# Reshaping a nanobody against serine acetyltransferase

The target is serine acetyltransferase from Pseudomonadota: MAPVLLYRFGSITSNFKIYPLGSLFSLLNRLLFGIEISRFCKIGPGLCIPHPMGVIIGANSIGSNCIIFQGVTIGSKEIDFPVIRKLRPTIGNNVVIGAGAKILGGIYIADDTTIGANAVVTRDILEGGFTYVGIPATRLENND

The starting nanobody, numbered sequentially rather than by an antibody scheme: EVQLVESGGGLVQAGGSLRLSCVASGITFDDYANAWYRQPPGNERDWVATIKRDREAYADSVKGRFTVSRDNAKNTLYLQMNSLEPEDTATYYCWDPVGKIWGQGTLVTVSS

This is the structural model for those sequences.
């Protein structure tokens, strides 16, 4: 909860062009909680990060009511300075991302997706409602 | 100034077909994802179909009946709806997840 609040303050300062304060909020997140959240990521309401240690959120956007566990990395596969939003993941609503998962590249993750612990997702997930596991991540089949 | 404008909705009898169009302005459709959603009367917005590059995905309720396509030269997203059922009655919305932009919606009513 507190790391998300610091992100939202950092996002607000960027919106009002108080840029040095935005960098300070990002630094405080790293020092206090061990988490990094890009202030340019668009994050919907209800994001829950139960254990923020080692979480890096460099997505293009994250939808509503997502849950992100510890050690998750979300970002581009390539260096994108300045930020290139299409090189970063776009994550839908109600997505659960298990501990240690890596979500990389300009991919789309559909609503209601569950990503298993330590899964490596580098391909689009266009159909929601399923669980993806493994390295590389594949859909966990239900009675198939 | 970015807009998505849906058209092609209307009243149709069960078993009929409609083709919806979504024209983008201010952005160019490319190989990135675009989607169709629908909002039945009195209900929340439900996912219908998504297209990215040559890949398509559909909600179970519409598989085999609906086809999503995109013509990047015309900057237009399409939804071909066949074998329509009364349960398909909804306002249909075009969605661009990168820009987080919805269209205005086009109403589809399927009578029994």

Every structure and outcome here comes from computer prediction, with nothing measured in a lab.

## 1. What does Ala57→Ser + Lys100→Trp do?

The modelled interface deteriorates. In the starting nanobody, Ala57 in CDR2 rests against the target's Leu126 and Glu127, while Lys100 in CDR3 lies against target Lys42. The mutant cannot be placed reliably, so either the added hydroxyl or the bulky ring could be responsible. The starting design remains the current lead.

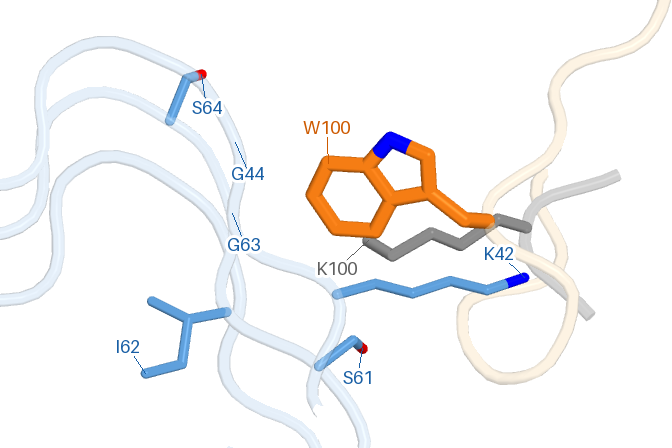
Lys100→Trp beside target Lys42, Ser61 and Ile62, with the old side chain gray, the new one orange and target residues blue. Dashes in these pictures mark polar contacts in a single prediction; the text follows the consensus of the predictions, so the two can differ.

## 2. How does Phe29→Ile + Gly99→Ala fare?

This mutant is a better predicted binder and becomes the current lead. Position 29 in CDR1 has no consistent target contact with either side chain, and position 99 in CDR3 only grazes target Lys42 before and after. Elsewhere, binder Asp31 gains a salt bridge to target Lys86, which suggests an indirect effect on loop shape.

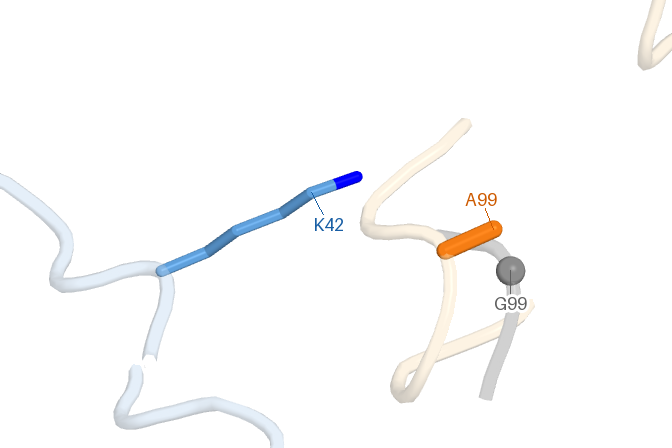
Gly99→Ala beside target Lys42.

## 3. What happens with Asp31→Lys + Tyr58→Lys?

Computed binding goes down sharply, and no dependable pose emerges. The CDR1 substitution puts a positive charge where Asp31 pairs with target Lys86, so repulsion is plausible. Tyr58 in CDR2 only brushes target Glu127, but its replacement may also contribute.

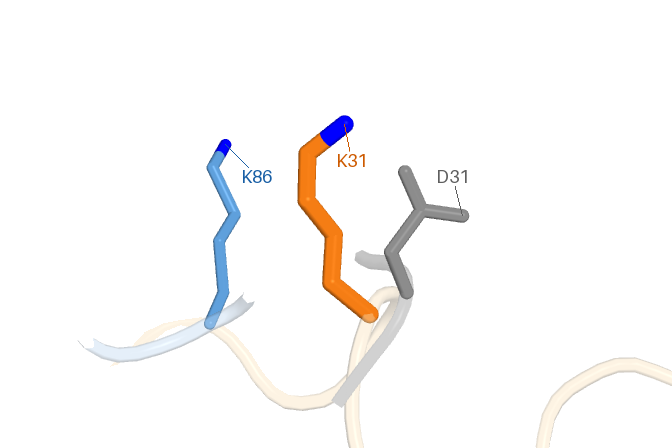
Asp31→Lys beside target Lys86.

## 4. What comes of Pro97→Val + Val98→Pro?

The mutant is predicted to bind much more weakly. In the current lead's CDR3, Pro97 makes a backbone hydrogen bond to target Ser61 and sits against Thr90 and Tyr108, while binder Val98 touches target Arg85 and Thr90. Moving the rigid proline along may distort the loop, though the new arrangement is too uncertain to tell.

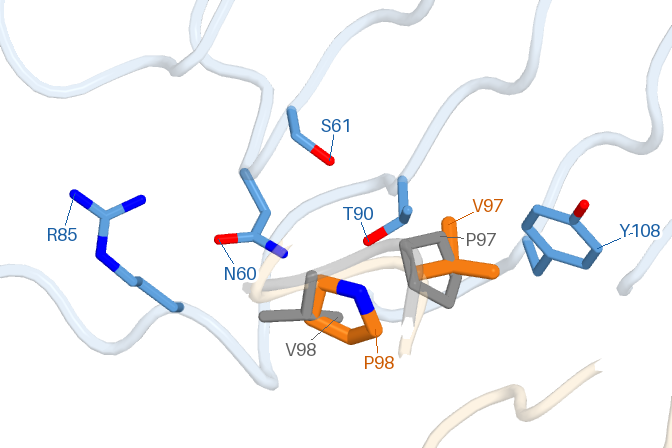
Pro97→Val + Val98→Pro with target Ser61, Arg85, Thr90 and Tyr108.

## 5. What is the effect of Asp31→Gln + Pro97→Phe?

The modelled interface deteriorates badly, leaving no trustworthy placement. Glutamine lacks the charge that pairs Asp31 with target Lys86. Phenylalanine may be too large for proline's place against target Thr90 and Tyr108, but the two effects cannot be separated.

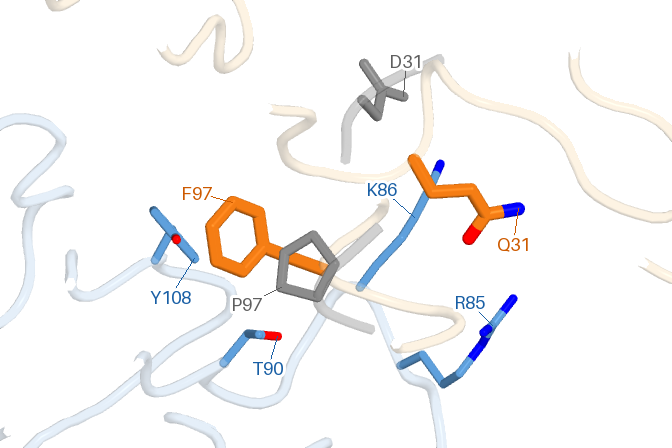
Asp31→Gln + Pro97→Phe, overlaid on the current lead's pose, with target Arg85, Lys86, Thr90 and Tyr108.

## 6. How about Arg55→Tyr + Pro97→Ile?

This is a far poorer predicted binder, with no clear docking position. Arg55 in CDR2 forms a salt bridge with target Asp124, although it also sits near the like charge of Arg123. Neutral tyrosine can keep neither interaction. Isoleucine, like valine and phenylalanine, adds bulk at binder position 97, hinting that room there is limited.

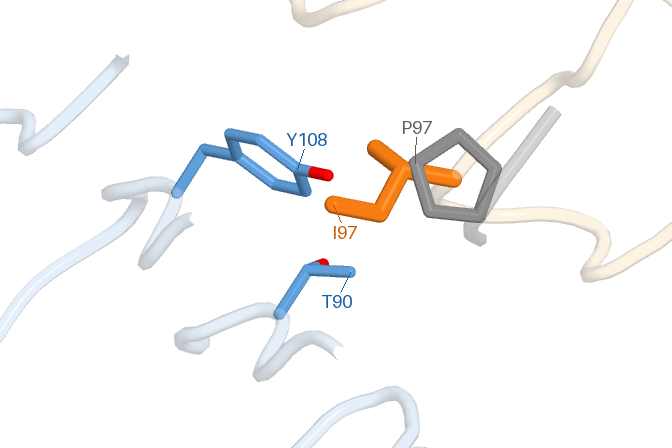
Pro97→Ile, overlaid on the current lead's pose, with target Thr90 and Tyr108.

## 7. What does Ala57→Tyr + Tyr58→Asn change?

Computed binding drops steeply, and the mutant's contacts cannot be read with confidence. Ala57 fits against target Leu126 and Glu127, where a tyrosine ring may crowd the surface. Tyr58 has little contact with the target, but its ring could help support CDR2.

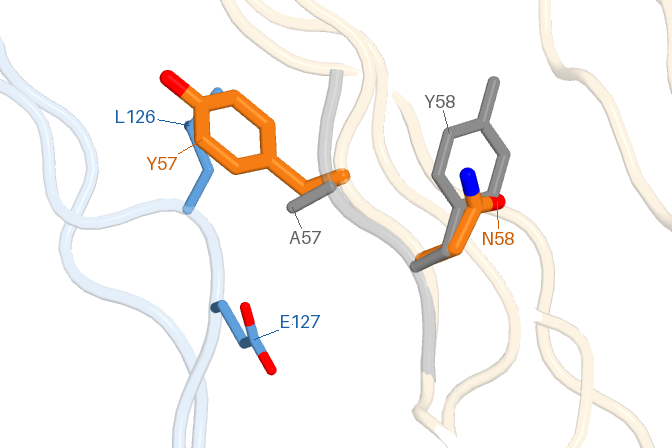
Ala57→Tyr + Tyr58→Asn, overlaid on the current lead's pose, with target Leu126 and Glu127.

## 8. How does Arg55→Lys + Glu56→Thr compare?

Predicted binding is about the same, so the current lead stays. Lys55 keeps the salt bridge to target Asp124 without arginine's close approach to target Arg123. Its CDR2 neighbour at position 56 skims target Leu126 either way. Binder Asp31 loses its bridge to target Lys86, suggesting that this pairing is dispensable.

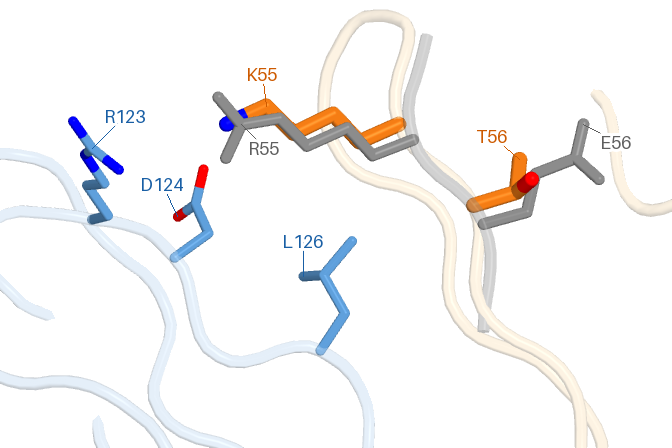
Arg55→Lys + Glu56→Thr with target Arg123, Asp124 and Leu126.

## 9. What follows from Asp31→Ser + Ala57→Val?

The nanobody is predicted to bind far more weakly and finds no convincing pose. Serine cannot form Asp31's salt bridge to target Lys86, though the previous mutant manages without it. Branched valine may fit poorly against target Leu126 and Glu127, or Asp31 may matter in another way.

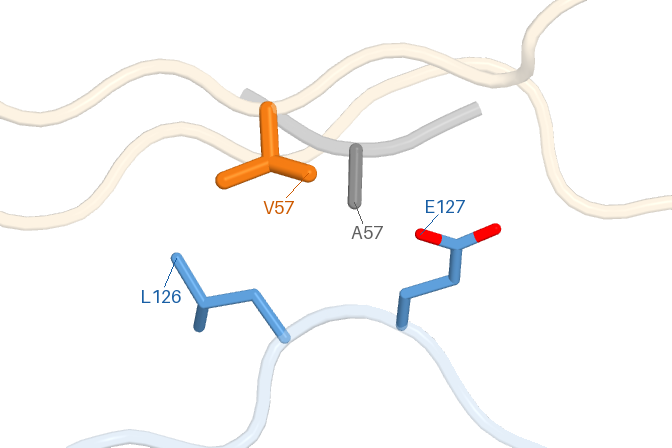
Ala57→Val beside target Leu126 and Glu127.

## 10. And what of Asp31→Lys + Ala57→Gly?

Again the modelled interface deteriorates severely, and the binding geometry is uncertain. Lysine brings a like charge toward target Lys86, while glycine removes the methyl group that meets target Leu126 and Glu127. Alanine may be just the size for position 57, although every replacement has come with a second substitution.

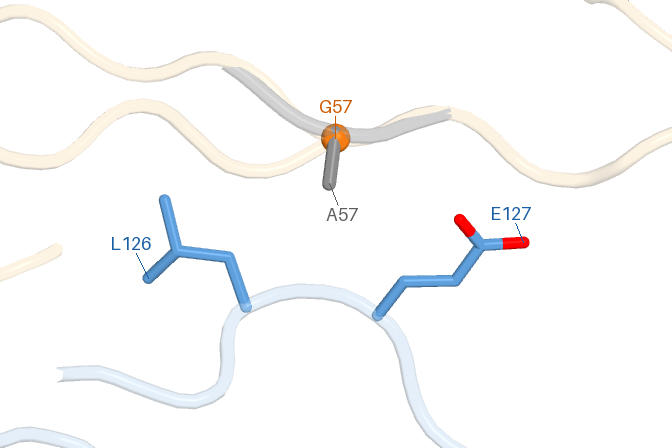
Ala57→Gly, overlaid on the current lead's pose, with target Leu126 and Glu127.

## 11. What does Lys52→Tyr + Arg55→Ser do?

It makes a much poorer predicted binder, which cannot be positioned reliably. Lys52 in CDR2 hydrogen-bonds to the backbone of target Gly106 and lies against Asp124, forming a salt bridge. Binder Arg55 pairs with the same aspartate, so removing both positive charges probably leaves that acidic spot without a partner.

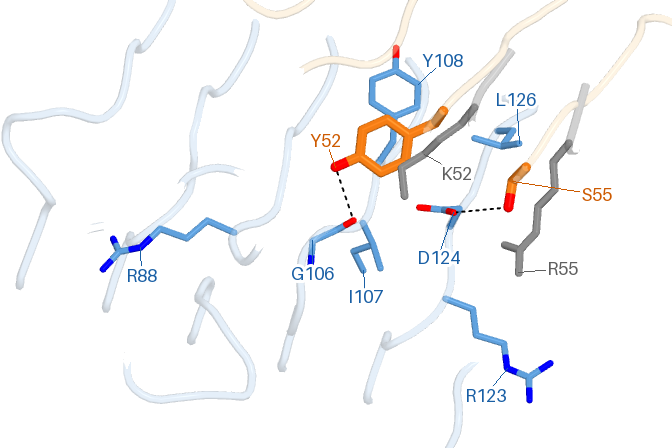
Lys52→Tyr + Arg55→Ser with target Gly106, Tyr108, Arg123, Asp124 and Leu126.

## 12. How does Ala33→Trp + Tyr58→Asn turn out?

Computed binding goes down a long way, with no settled pose to inspect. Ala33 in CDR1 nestles against target Tyr108, and tryptophan probably needs more room than this close fit allows. Tyr58→Asn, at the edge of target Glu127, also appears in mutant 7 and may share the blame.

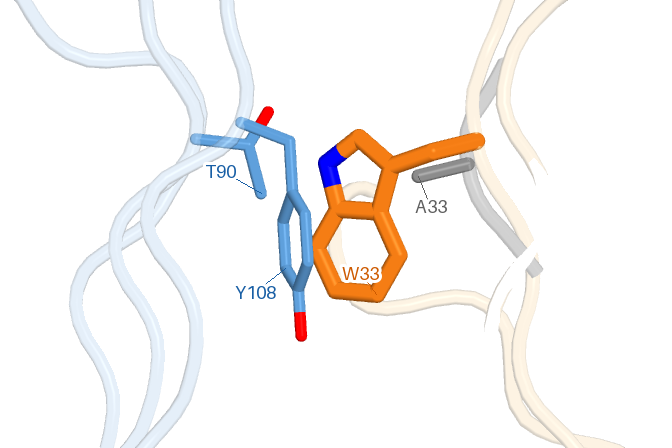
Ala33→Trp beside target Thr90 and Tyr108.

## 13. What happens with Tyr32→Gly + Ala33→Ser?

Much weaker binding is predicted, and the mutant's placement is unresolved. In CDR1, glycine removes the ring that leans on target Arg85, while serine adds a hydroxyl where alanine meets target Tyr108. Burying a polar group without a partner can be costly, but this pair alone cannot show which substitution matters.

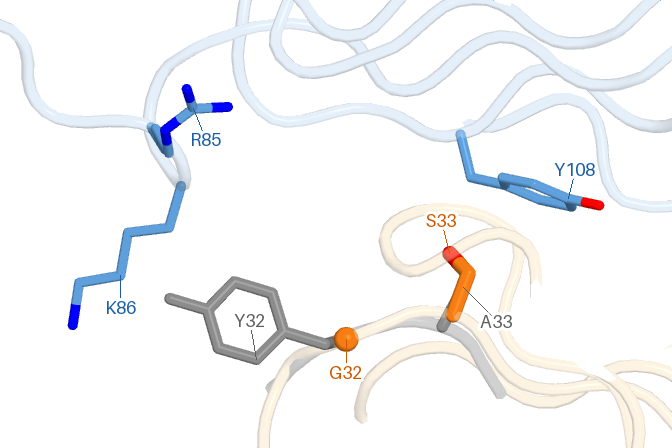
Tyr32→Gly + Ala33→Ser with target Arg85, Lys86 and Tyr108.

## 14. What comes of Tyr32→Gly + Glu56→Thr?

The modelled interface improves, and this mutant becomes the current lead. Gly32 gives up tyrosine's contact with target Arg85, and Thr56 still only skims target Leu126. The binder also loses the Asp31 bridge to target Lys86 and the Val98 contact with target Arg85, so the contacts do not explain the gain. Since Gly32 is tolerated here, Ala33→Ser looks the likelier problem in mutant 13.

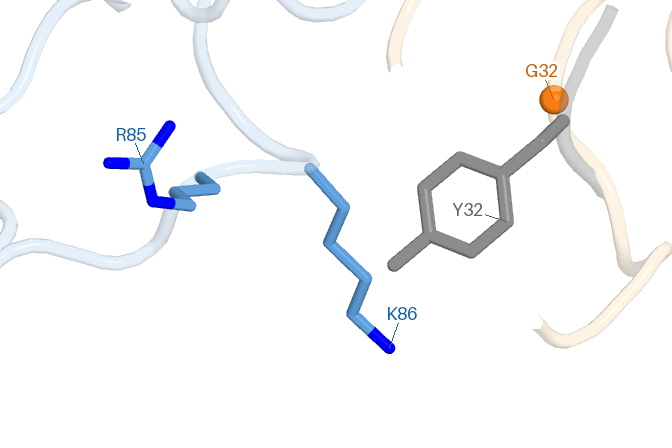
Tyr32→Gly beside target Arg85 and Lys86.

## 15. How does Pro97→Gly + Lys100→Gly fare?

The mutant is predicted to bind far more tightly and takes over as the current lead. Gly97 keeps the backbone hydrogen bond to target Ser61 but gives up proline's packing against Thr90 and Tyr108. At binder position 100, a hydrogen bond to the backbone of target Ile62 gives way to one between glycine's backbone and target Lys42.

Elsewhere, binder Trp95 settles against target Thr90, Arg55 against target Leu126, and Lys63 forms a salt bridge with target Glu127. Binder Thr50 and Val98 lose contact with target Leu126 and Thr90, respectively. The small, flexible glycines may let CDR3 reseat itself, though neither can be credited alone.

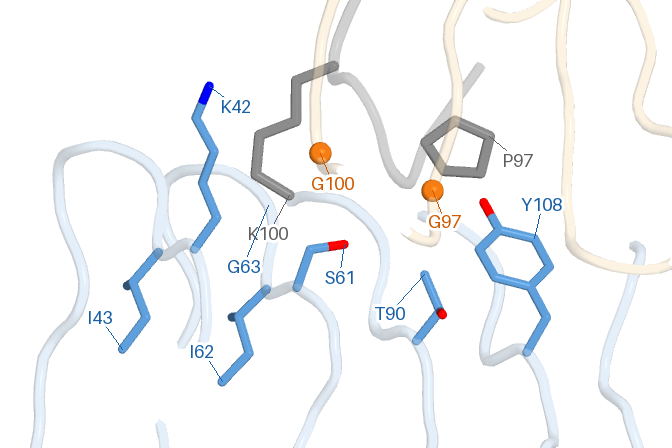
Pro97→Gly + Lys100→Gly with target Lys42, Ser61, Ile62, Thr90 and Tyr108.

## What does this target want from a binder?

The best design carries Phe29→Ile + Tyr32→Gly + Glu56→Thr + Pro97→Gly + Gly99→Ala + Lys100→Gly. It is a far better predicted binder than the start, with a confidently modelled interface.

Its sequence: EVQLVESGGGLVQAGGSLRLSCVASGITIDDGANAWYRQPPGNERDWVATIKRDRTAYADSVKGRFTVSRDNAKNTLYLQMNSLEPEDTATYYCWDGVAGIWGQGTLVTVSS

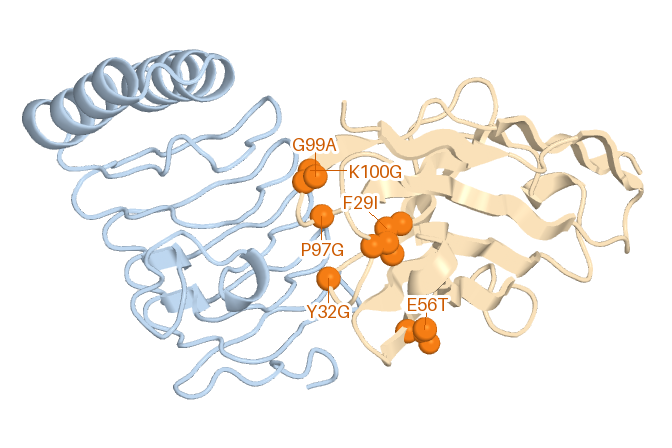
The final complex, with the target pale blue, the binder pale orange and side chains that differ from the start as orange spheres.

The predictions favor close packing around target Tyr108, supplied by binder Ala33, Thr50, Lys52 and Trp95. Positively charged Lys52 also engages target Asp124 and the Gly106 backbone, while binder Arg55 and Ala57 cover target Leu126. From the framework, Tyr37 hydrogen-bonds to target Asp111 and Lys63 pairs with target Glu127, although binder Asp60 leaves a like charge nearby.

In CDR3, they favor glycines at 97 and 100 together, whose backbones bond to target Ser61 and Lys42, with binder Val98 against target Arg85.

They disfavor larger side chains at binder position 97, replacing the small alanines at 33 and 57, and stripping the positive charges from 52 and 55 together. Mutants that replace binder Asp31 or Tyr58 are also poorer predicted binders, though neither residue holds a steady contact in the final interface. Because all the substitutions come in pairs, these preferences for individual positions remain inferences.